# Reshaping a nanobody against a bacterial GCN5 N-acetyltransferase

An arginine on a strand of this bacterial GCN5 N-acetyltransferase marked the site, offering a positive charge, a long aliphatic stem and an accessible backbone. The binder was a 121-residue nanobody, numbered here sequentially along its chain. All structures and outcomes were computed, and none was tested at the bench.

Target: MGALDQKMEPKITFRRATLEDAKRLLEWRNDPETRRQSINTDEVTWDAHIKWLEKSLANPSRTLLIAMLGEEPVGTVRLDSGEPRSEISWTVAPSARGRGLGTRIVEEALKIFNRPLRARIKPGNPASIKIAERVGFKKDSQGRGITEWIYSP

Starting nanobody: QVQLVESGGGLVQPGGSLRLSCAASGITLSINDVGWYRQAPGKQRELVARSNYLGRTVYADSVKGRFTISRDNDKSTVYLQMNSLKPEDTAVYYCNINLFGRGGEYLRGSWGQGTQVTVSS

Predicted complex (target, then binder):
């Protein structure tokens, strides 16, 4: 479509996270807004983070990706393979908030992961809830302060 | 382009062995994560075994000690050695690869067409 080549929007891509991302990932995790939206709200120490990252990168059931807008890291997507459903989680970088990128990140990630998927989102995290609704997750259950969302299409 | 072709399935009696192969033409296995999944009739596809690019492995509890995933990067082939087969292992077995490009870009998951394994007395 020739008319669409005039819209210069960088594409969302993903790359494998590595230990070189450790500092960036910790800064994103410890950002106050990210902490408030997480299931575990505590600040994470460097030592705990490095151990977690090393284990995550070695874990064959986990796919940990950095979402990229051109060369700009704008978030993460993580898949934890499981039965009957794998769990997907995502983070939008603080610098990328307010730009509609959360929805784009999750939409692009859903193209690459096997279904069905679940996401577990706190009721007090309206941004992630809106993303889940927009991309087609269906609310499945709630209780104990966590709501499960299912993506099956 | 990228193609995954499974082979080695068939009919076998309980206690028998099979070795599945997945020829992964068009890709460099050493930078990718690989796995075997299976789907029995009326059930969801489930993980059997995975091996990541670092050589770490995980197995479903139902197959631990009986099945072994391996790969030969030079032949671009992923293997599943299946020993002590049981009727509940009957399923279509699928090879899966998380495809990464040079420099670590995640491109997509890729699936083979599957190979039937039937364990029947």
């Amino acid at each position: 479509m020739g008319a669409l080549d005039q819209k210069m929007e960088p594409k969302i891509t993903f790359r494998r996270a590595t230990l070189e991302d450790a500092k960036r990932l910790l800064e994103w995790r410890n950002d106050p807004e990210t902490r408030r939206q997480s299931i575990n709200t505590d600040e994470v120490t460097w030592d705990a983070h490095i151990k977690w990252l090393e284990k995550s990168l070695a874990n064959p059931s986990r796919t940990l990706l950095i979402a990229m807008l051109g060369e700009e890291p704008v978030g993460t997507v993580r898949l934890d393979s499981g039965e009957p459903r794998s769990e997907i989680s995502w983070t939008v970088a603080p610098s990328a908030r307010g730009r509609g990128l959360g929805t784009r990140i999750v939409e692009e990630a859903l193209k690459i992961f096997n279904r069905p998927l679940r996401a577990r989102i706190k009721p007090g995290n309206p941004a992630s809830i809106k993303i889940a609704e927009r991309v087609g997750f269906k609310k499945d259950s709630q209780g104990r302060g966590i709501t499960e969302w299912i993506y099956s299409p | 382009q990228v193609q995954l072709v499974e082979s080695g399935g068939g009919l076998v009696q309980p206690g028998g062995s099979l070795r599945l192969s997945c020829a992964a033409s068009g890709i460099t296995l050493s930078i990718n994560d690989v796995g075997w999944y299976r789907q029995a009739p009326g059930k969801q596809r489930e993980l059997v075994a995975r091996s990541n690019y670092l050589g770490r492995t995980v197995y479903a509890d139902s197959v631990k000690g009986r099945f072994t995933i391996s790969r030969d990067n030079d032949k671009s082939t992923v293997y599943l050695q299946m020993n002590s087969l049981k009727p509940e292992d009957t399923a279509v077995y699928y090879c899966n690869i998380n495809l990464f490009g040079r420099g670590g870009e995640y491109l997509r998951g890729s699936w083979g067409q599957g190979t039937q394994v039937t364990v029947s007395s």

In the starting model, the target's R16 formed a salt bridge with the nanobody's D33, hydrogen-bonded to I31 and G104, and lay against Y53 and F100. CDR2 covered the target loop around P60, while CDR3 reached the target's F14, L65 and I112. Each round made several swaps in the baseline, the best design up to that point.

## Round 1: R50F and L54V

Modelling R50F with L54V suggested much poorer binding. Both CDR2 residues had only grazed the target, R50 at P60 and L54 at L57 and A58. The variant had no reliable pose, and such light contacts did not explain the loss.

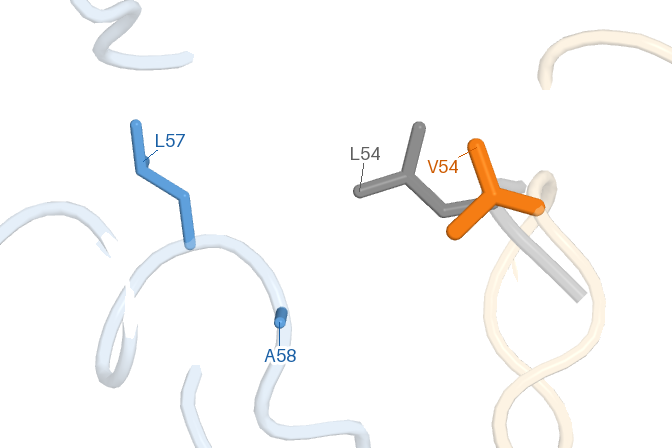
L54V near target L57 and A58, overlaid on the earlier pose, with the old side chain gray, the new orange and target residues blue. In every panel, a dashed line is a polar contact in that particular model; the text goes by what most predictions agree on, which may be fewer bonds.

## Round 2: T28I and Y106L

Predicted affinity after T28I and Y106L was reduced. Position 28 in CDR1 stayed off the target. In CDR3, leucine kept the backbone bond to target F14 and the packing on F14 and I112, but lost tyrosine's contact with L65 and its hydrogen bond to I112's backbone. Nanobody R56 also left target A58, and W111 lost its bond to target N114. These losses together may have accounted for the drop.

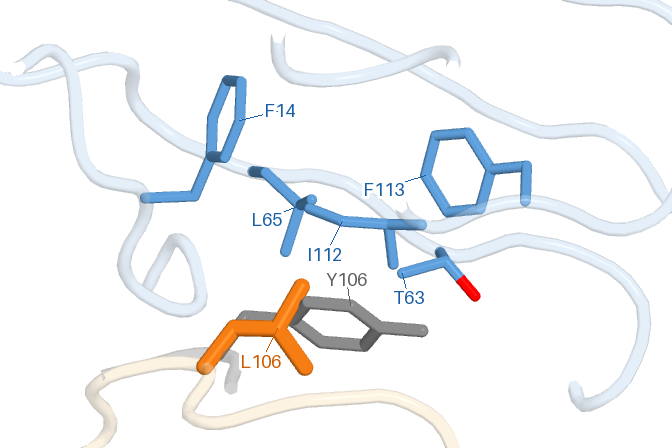
Y106L among target F14, T63, L65, I112 and F113.

## Round 3: R50S, R56K and V58I

The R50S, R56K, V58I mutant had sharply diminished predicted binding. All three CDR2 residues had met target P60, with R56 also covering A58. Two swaps were conservative, yet no dependable pose emerged to show what had changed.

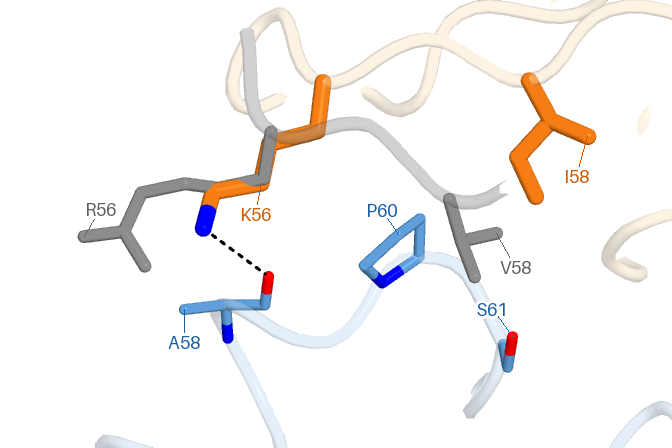
R56K and V58I beside target A58, P60 and S61.

## Round 4: R56I, N96G and F100T

In a word, the prediction for R56I, N96G and F100T was worse, and by a lot. The complex could not be placed with confidence. In CDR3, N96 had only brushed target N114, but F100 had covered R16 and L65. Losing that ring was one plausible cause.

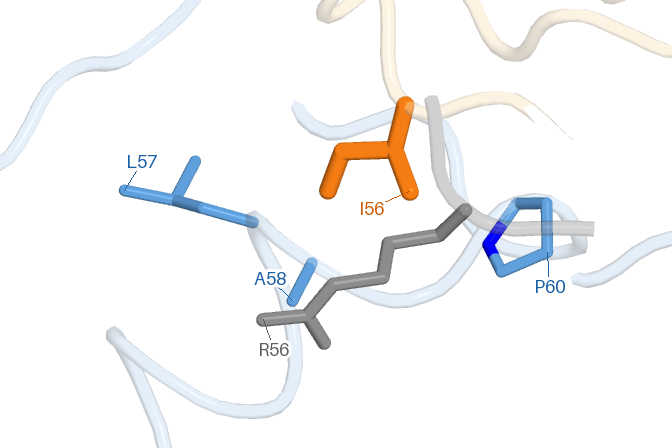
R56I near target L57, A58 and P60.

## Round 5: V34A, R56G and N98L

The calculation for V34A, R56G and N98L pointed to better binding, and this became the baseline. CDR1 position 34 made no stable contact, G56 gave up arginine's packing, and L98 in CDR3 grazed target I112 where asparagine had grazed T63.

Elsewhere, nanobody Y37 settled on target N114 and V58 on S61, although N52 and W111 lost hydrogen bonds and D61 approached the like-charged target E83. The nanobody may have reseated slightly, but no single swap could be credited.

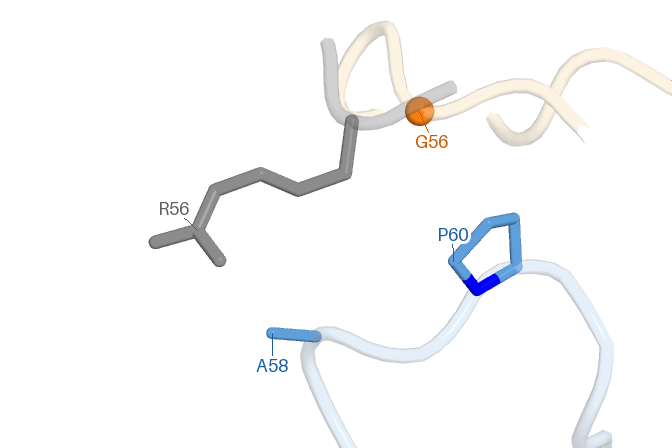
R56G next to target A58 and P60.

## Round 6: N52F, G56M and G104Y

Expected affinity after N52F, G56M and G104Y fell steeply, with no credible pose. N52 had rested on target P60, G56 had skimmed it, and G104 had paired with R16's backbone. Three bulky replacements may have crowded these close approaches.

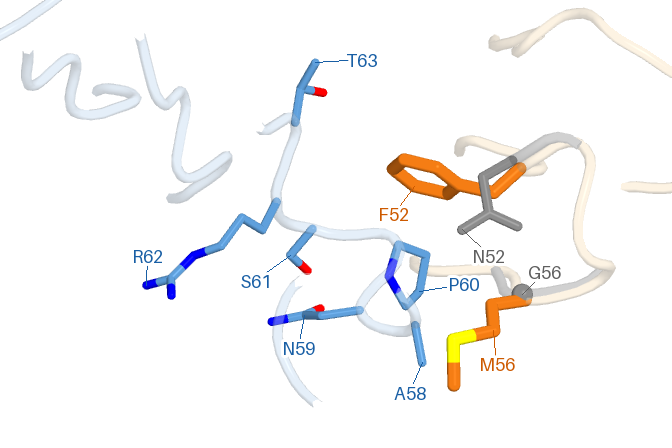
N52F and G56M, overlaid on the earlier pose, by target A58 through T63.

## Round 7: V58P, F100Y and Y106M

With V58P, F100Y and Y106M, modelled binding was greatly diminished and the pose uncertain. The swaps hit three patches at once: target P60 and S61 under V58, R16 and L65 under F100, and F14 and I112 under Y106. Proline could have distorted the CDR2 backbone, though the effects were inseparable.

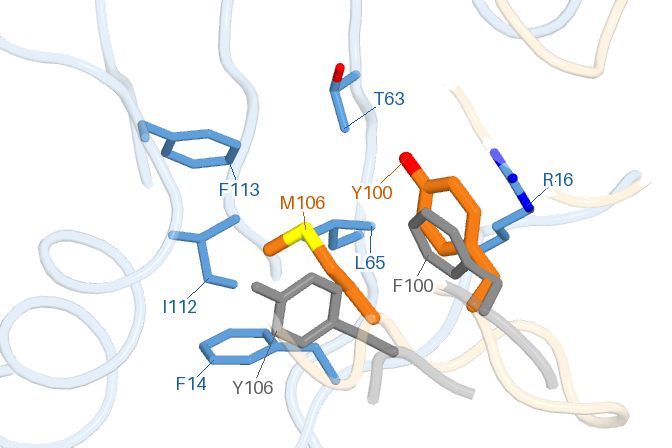
Y106M and F100Y, overlaid on the earlier pose, near target F14, R16, L65 and I112.

## Round 8: N32D, N52H and G104M

My summary of the prediction for N32D, N52H and G104M would be much worse. An acid at CDR1 position 32, near target R16, looked reasonable, but no trustworthy pose resulted. As in round 6, both N52 and G104 had grown, again hinting at limited room by target P60 or R16.

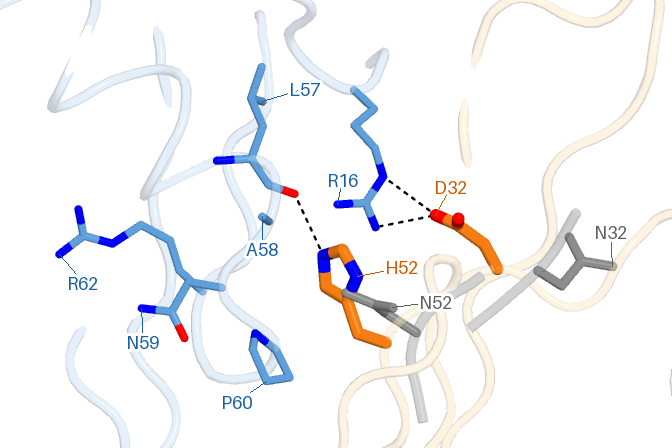
N52H and N32D around target R16, A58 and P60.

## Round 9: N32S and Y106L

Modelling N32S with Y106L suggested better binding, and both were carried forward. Serine brushed target R16 as asparagine had. Leucine preserved the backbone bond to F14 and the packing on F14 and I112. Nanobody N52 regained its bond to target A58, and D61 gained a backbone hydrogen bond with E83.

Unlike in round 2, this baseline's tyrosine already lacked the L65 contact and the I112 hydrogen bond, so leucine probably had less to give up.

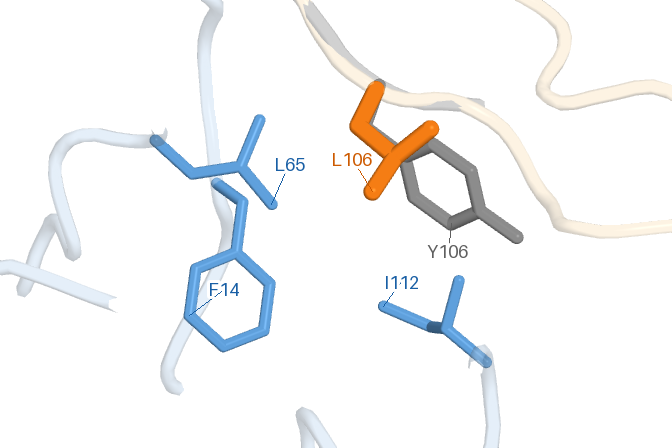
Y106L against target F14, L65 and I112.

## Round 10: F100V, G104P and E105N

Predicted affinity after the CDR3 swaps F100V, G104P and E105N was heavily reduced. Valine still touched target R16 but fell short of L65. Proline, which has no backbone NH, lost the pairing with R16, and N105 lost glutamate's light touch on F14 and R15. Nanobody L106 also came off F14, although L107 picked up I112. The loop appeared to have peeled from the target strand.

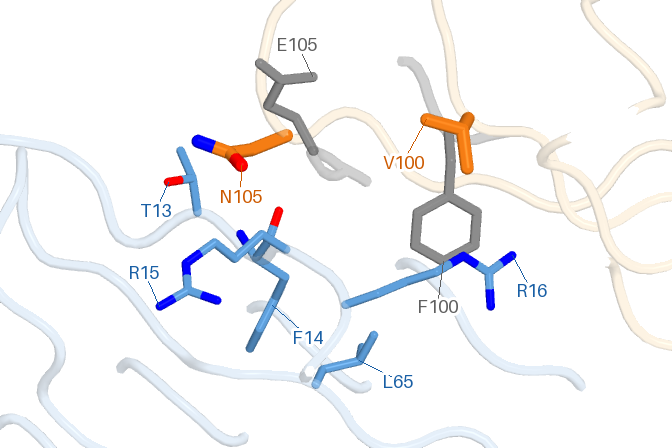
F100V and E105N alongside target F14, R15, R16 and L65.

## Round 11: L54V, G56N and L106M

The L54V, G56N, L106M mutant showed far weaker computed binding. Yet N56 bonded to target A58's backbone and packed on P60, while M106 added L65 to leucine's contacts. Only V54's faint contacts and the nanobody D61 bond to target E83 disappeared, which hardly explained so large a fall.

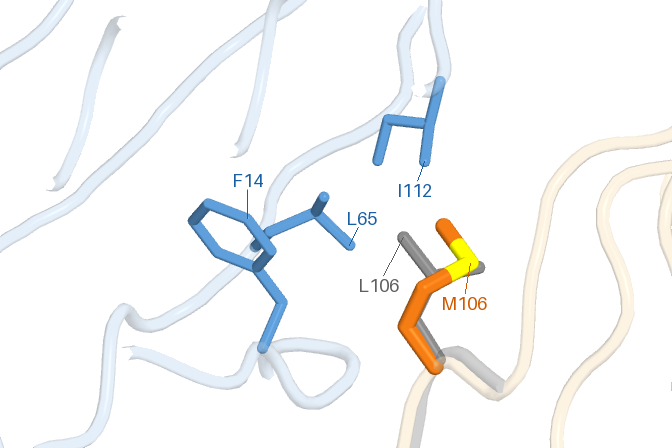
L106M facing target F14, L65 and I112.

## Round 12: I31L, G56P and V58Y

Put briefly, I31L, G56P and V58Y were predicted to be far worse. L31 kept its backbone bond to target R16, P56 packed on P60, and Y58 covered P60 and S61 as valine had. Nanobody R45 gained a bond to target N114, while D61 again lost its bond to E83. Strain in CDR2 was possible, but the contacts gave no clear answer.

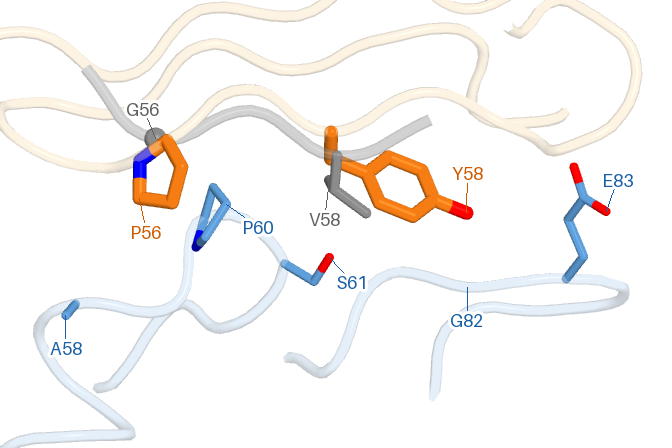
V58Y and G56P near target A58, P60, S61 and E83.

## Round 13: T28I, L99I and G109A

The model of T28I, L99I and G109A indicated better binding, making this the baseline. Positions 28 and 99 had no lasting target contact before or after. In CDR3, alanine packed on target I112, which glycine had only skimmed. A methyl group suited that hydrophobic neighbor, though the other swaps may have helped indirectly.

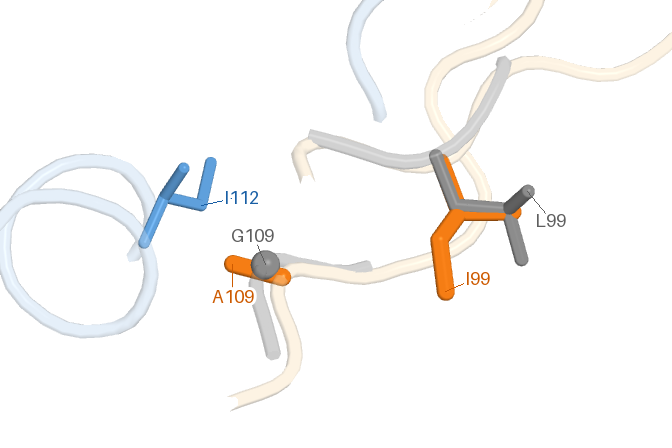
G109A and L99I with target I112.

## Round 14: D33R and R50F

Expected affinity after D33R and R50F dropped sharply. Reversing the charge in CDR1 removed the salt bridge to target R16, and R33 bonded to T63 and S81 instead. F50 packed on P60, S61 and S81, but framework L47 lost S81 and D61 lost its bond to E83. The new contacts apparently could not replace the ion pair and these framework contacts.

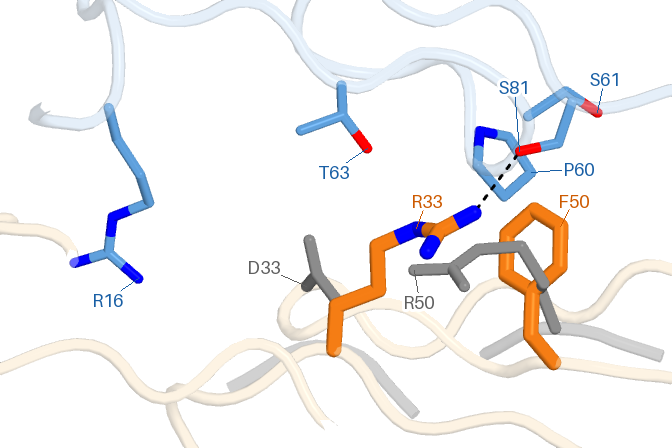
R50F and D33R amid target R16, P60, S61, T63 and S81.

## Round 15: I99Y, L106Y and A109E

For the I99Y, L106Y, A109E mutant, predicted binding was severely diminished and no pose was convincing. Position 99 had been off the target, and tyrosine at 106 had been tolerated earlier. That cast suspicion on the glutamate, a charge where alanine had met hydrophobic target I112.

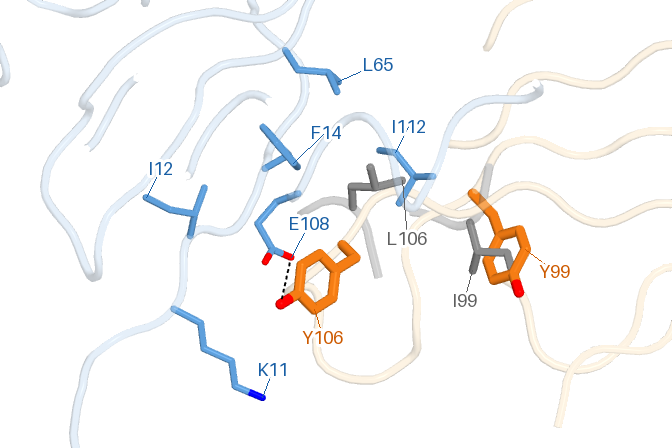
L106Y and I99Y near target F14, L65, E108 and I112.

## Round 16: T57P and F100W

I would sum up the forecast for T57P and F100W as much worse. The pose was unresolved. Tryptophan may have overfilled phenylalanine's place on target R16 and L65, or proline may have bent CDR2 where threonine had grazed P60.

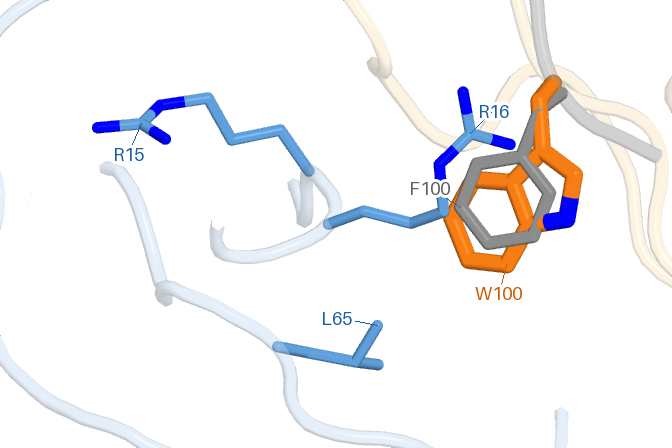
F100W beside target R15, R16 and L65.

## Round 17: S32P, D33G and L98F

Modelling S32P, D33G and L98F suggested far poorer binding. F98 packed more closely than leucine on target T63 and F113, but P32 and G33 both left R16. The salt bridge vanished, along with nanobody I31's backbone bond and Y53's packing there, which probably outweighed the gain.

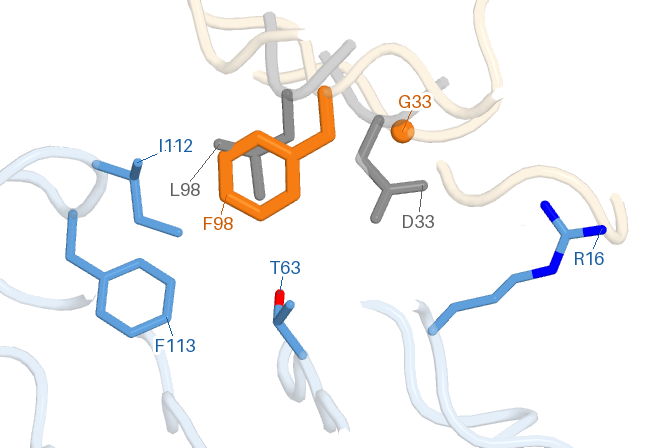
L98F and D33G with target R16, T63, I112 and F113.

## The resulting design

The round 13 design was the overall best, with a confidently modelled interface and much better predicted binding than the start. It carried T28I, N32S, V34A, R56G, N98L, L99I, Y106L and G109A.

Final nanobody: QVQLVESGGGLVQPGGSLRLSCAASGIILSISDAGWYRQAPGKQRELVARSNYLGGTVYADSVKGRFTISRDNDKSTVYLQMNSLKPEDTAVYYCNILIFGRGGELLRASWGQGTQVTVSS

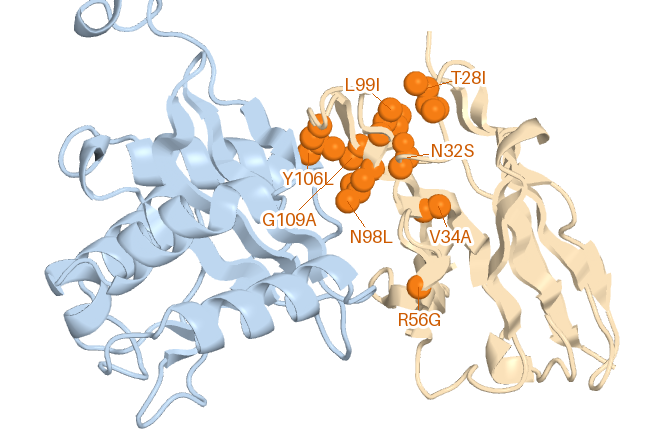
The final complex, with the target pale blue, the nanobody pale orange and changed side chains as orange spheres.

## What this target wants

The predictions favored keeping target R16 surrounded: an acid at nanobody position 33, aromatic rings at 53 and 100, and backbone bonds from 31 and glycine 104. Every variant that changed D33, F100 or G104 fared much worse, although always alongside other swaps.

Against target F14 and I112, the models favored a hydrophobic residue at 106 with its backbone pairing intact, and a small nonpolar one at 109. Over target P60 they favored the compact N52, G56 and V58. Framework Y37, Q44, L47, D61 and W111 completed the interface at target N114, P116, S81 and E83.

The predictions argued against a positive charge at 33, prolines in the contacting loops, and extra bulk at 52 or 104. Added contacts alone were a poor guide, since several variants gained them while their predicted binding fell.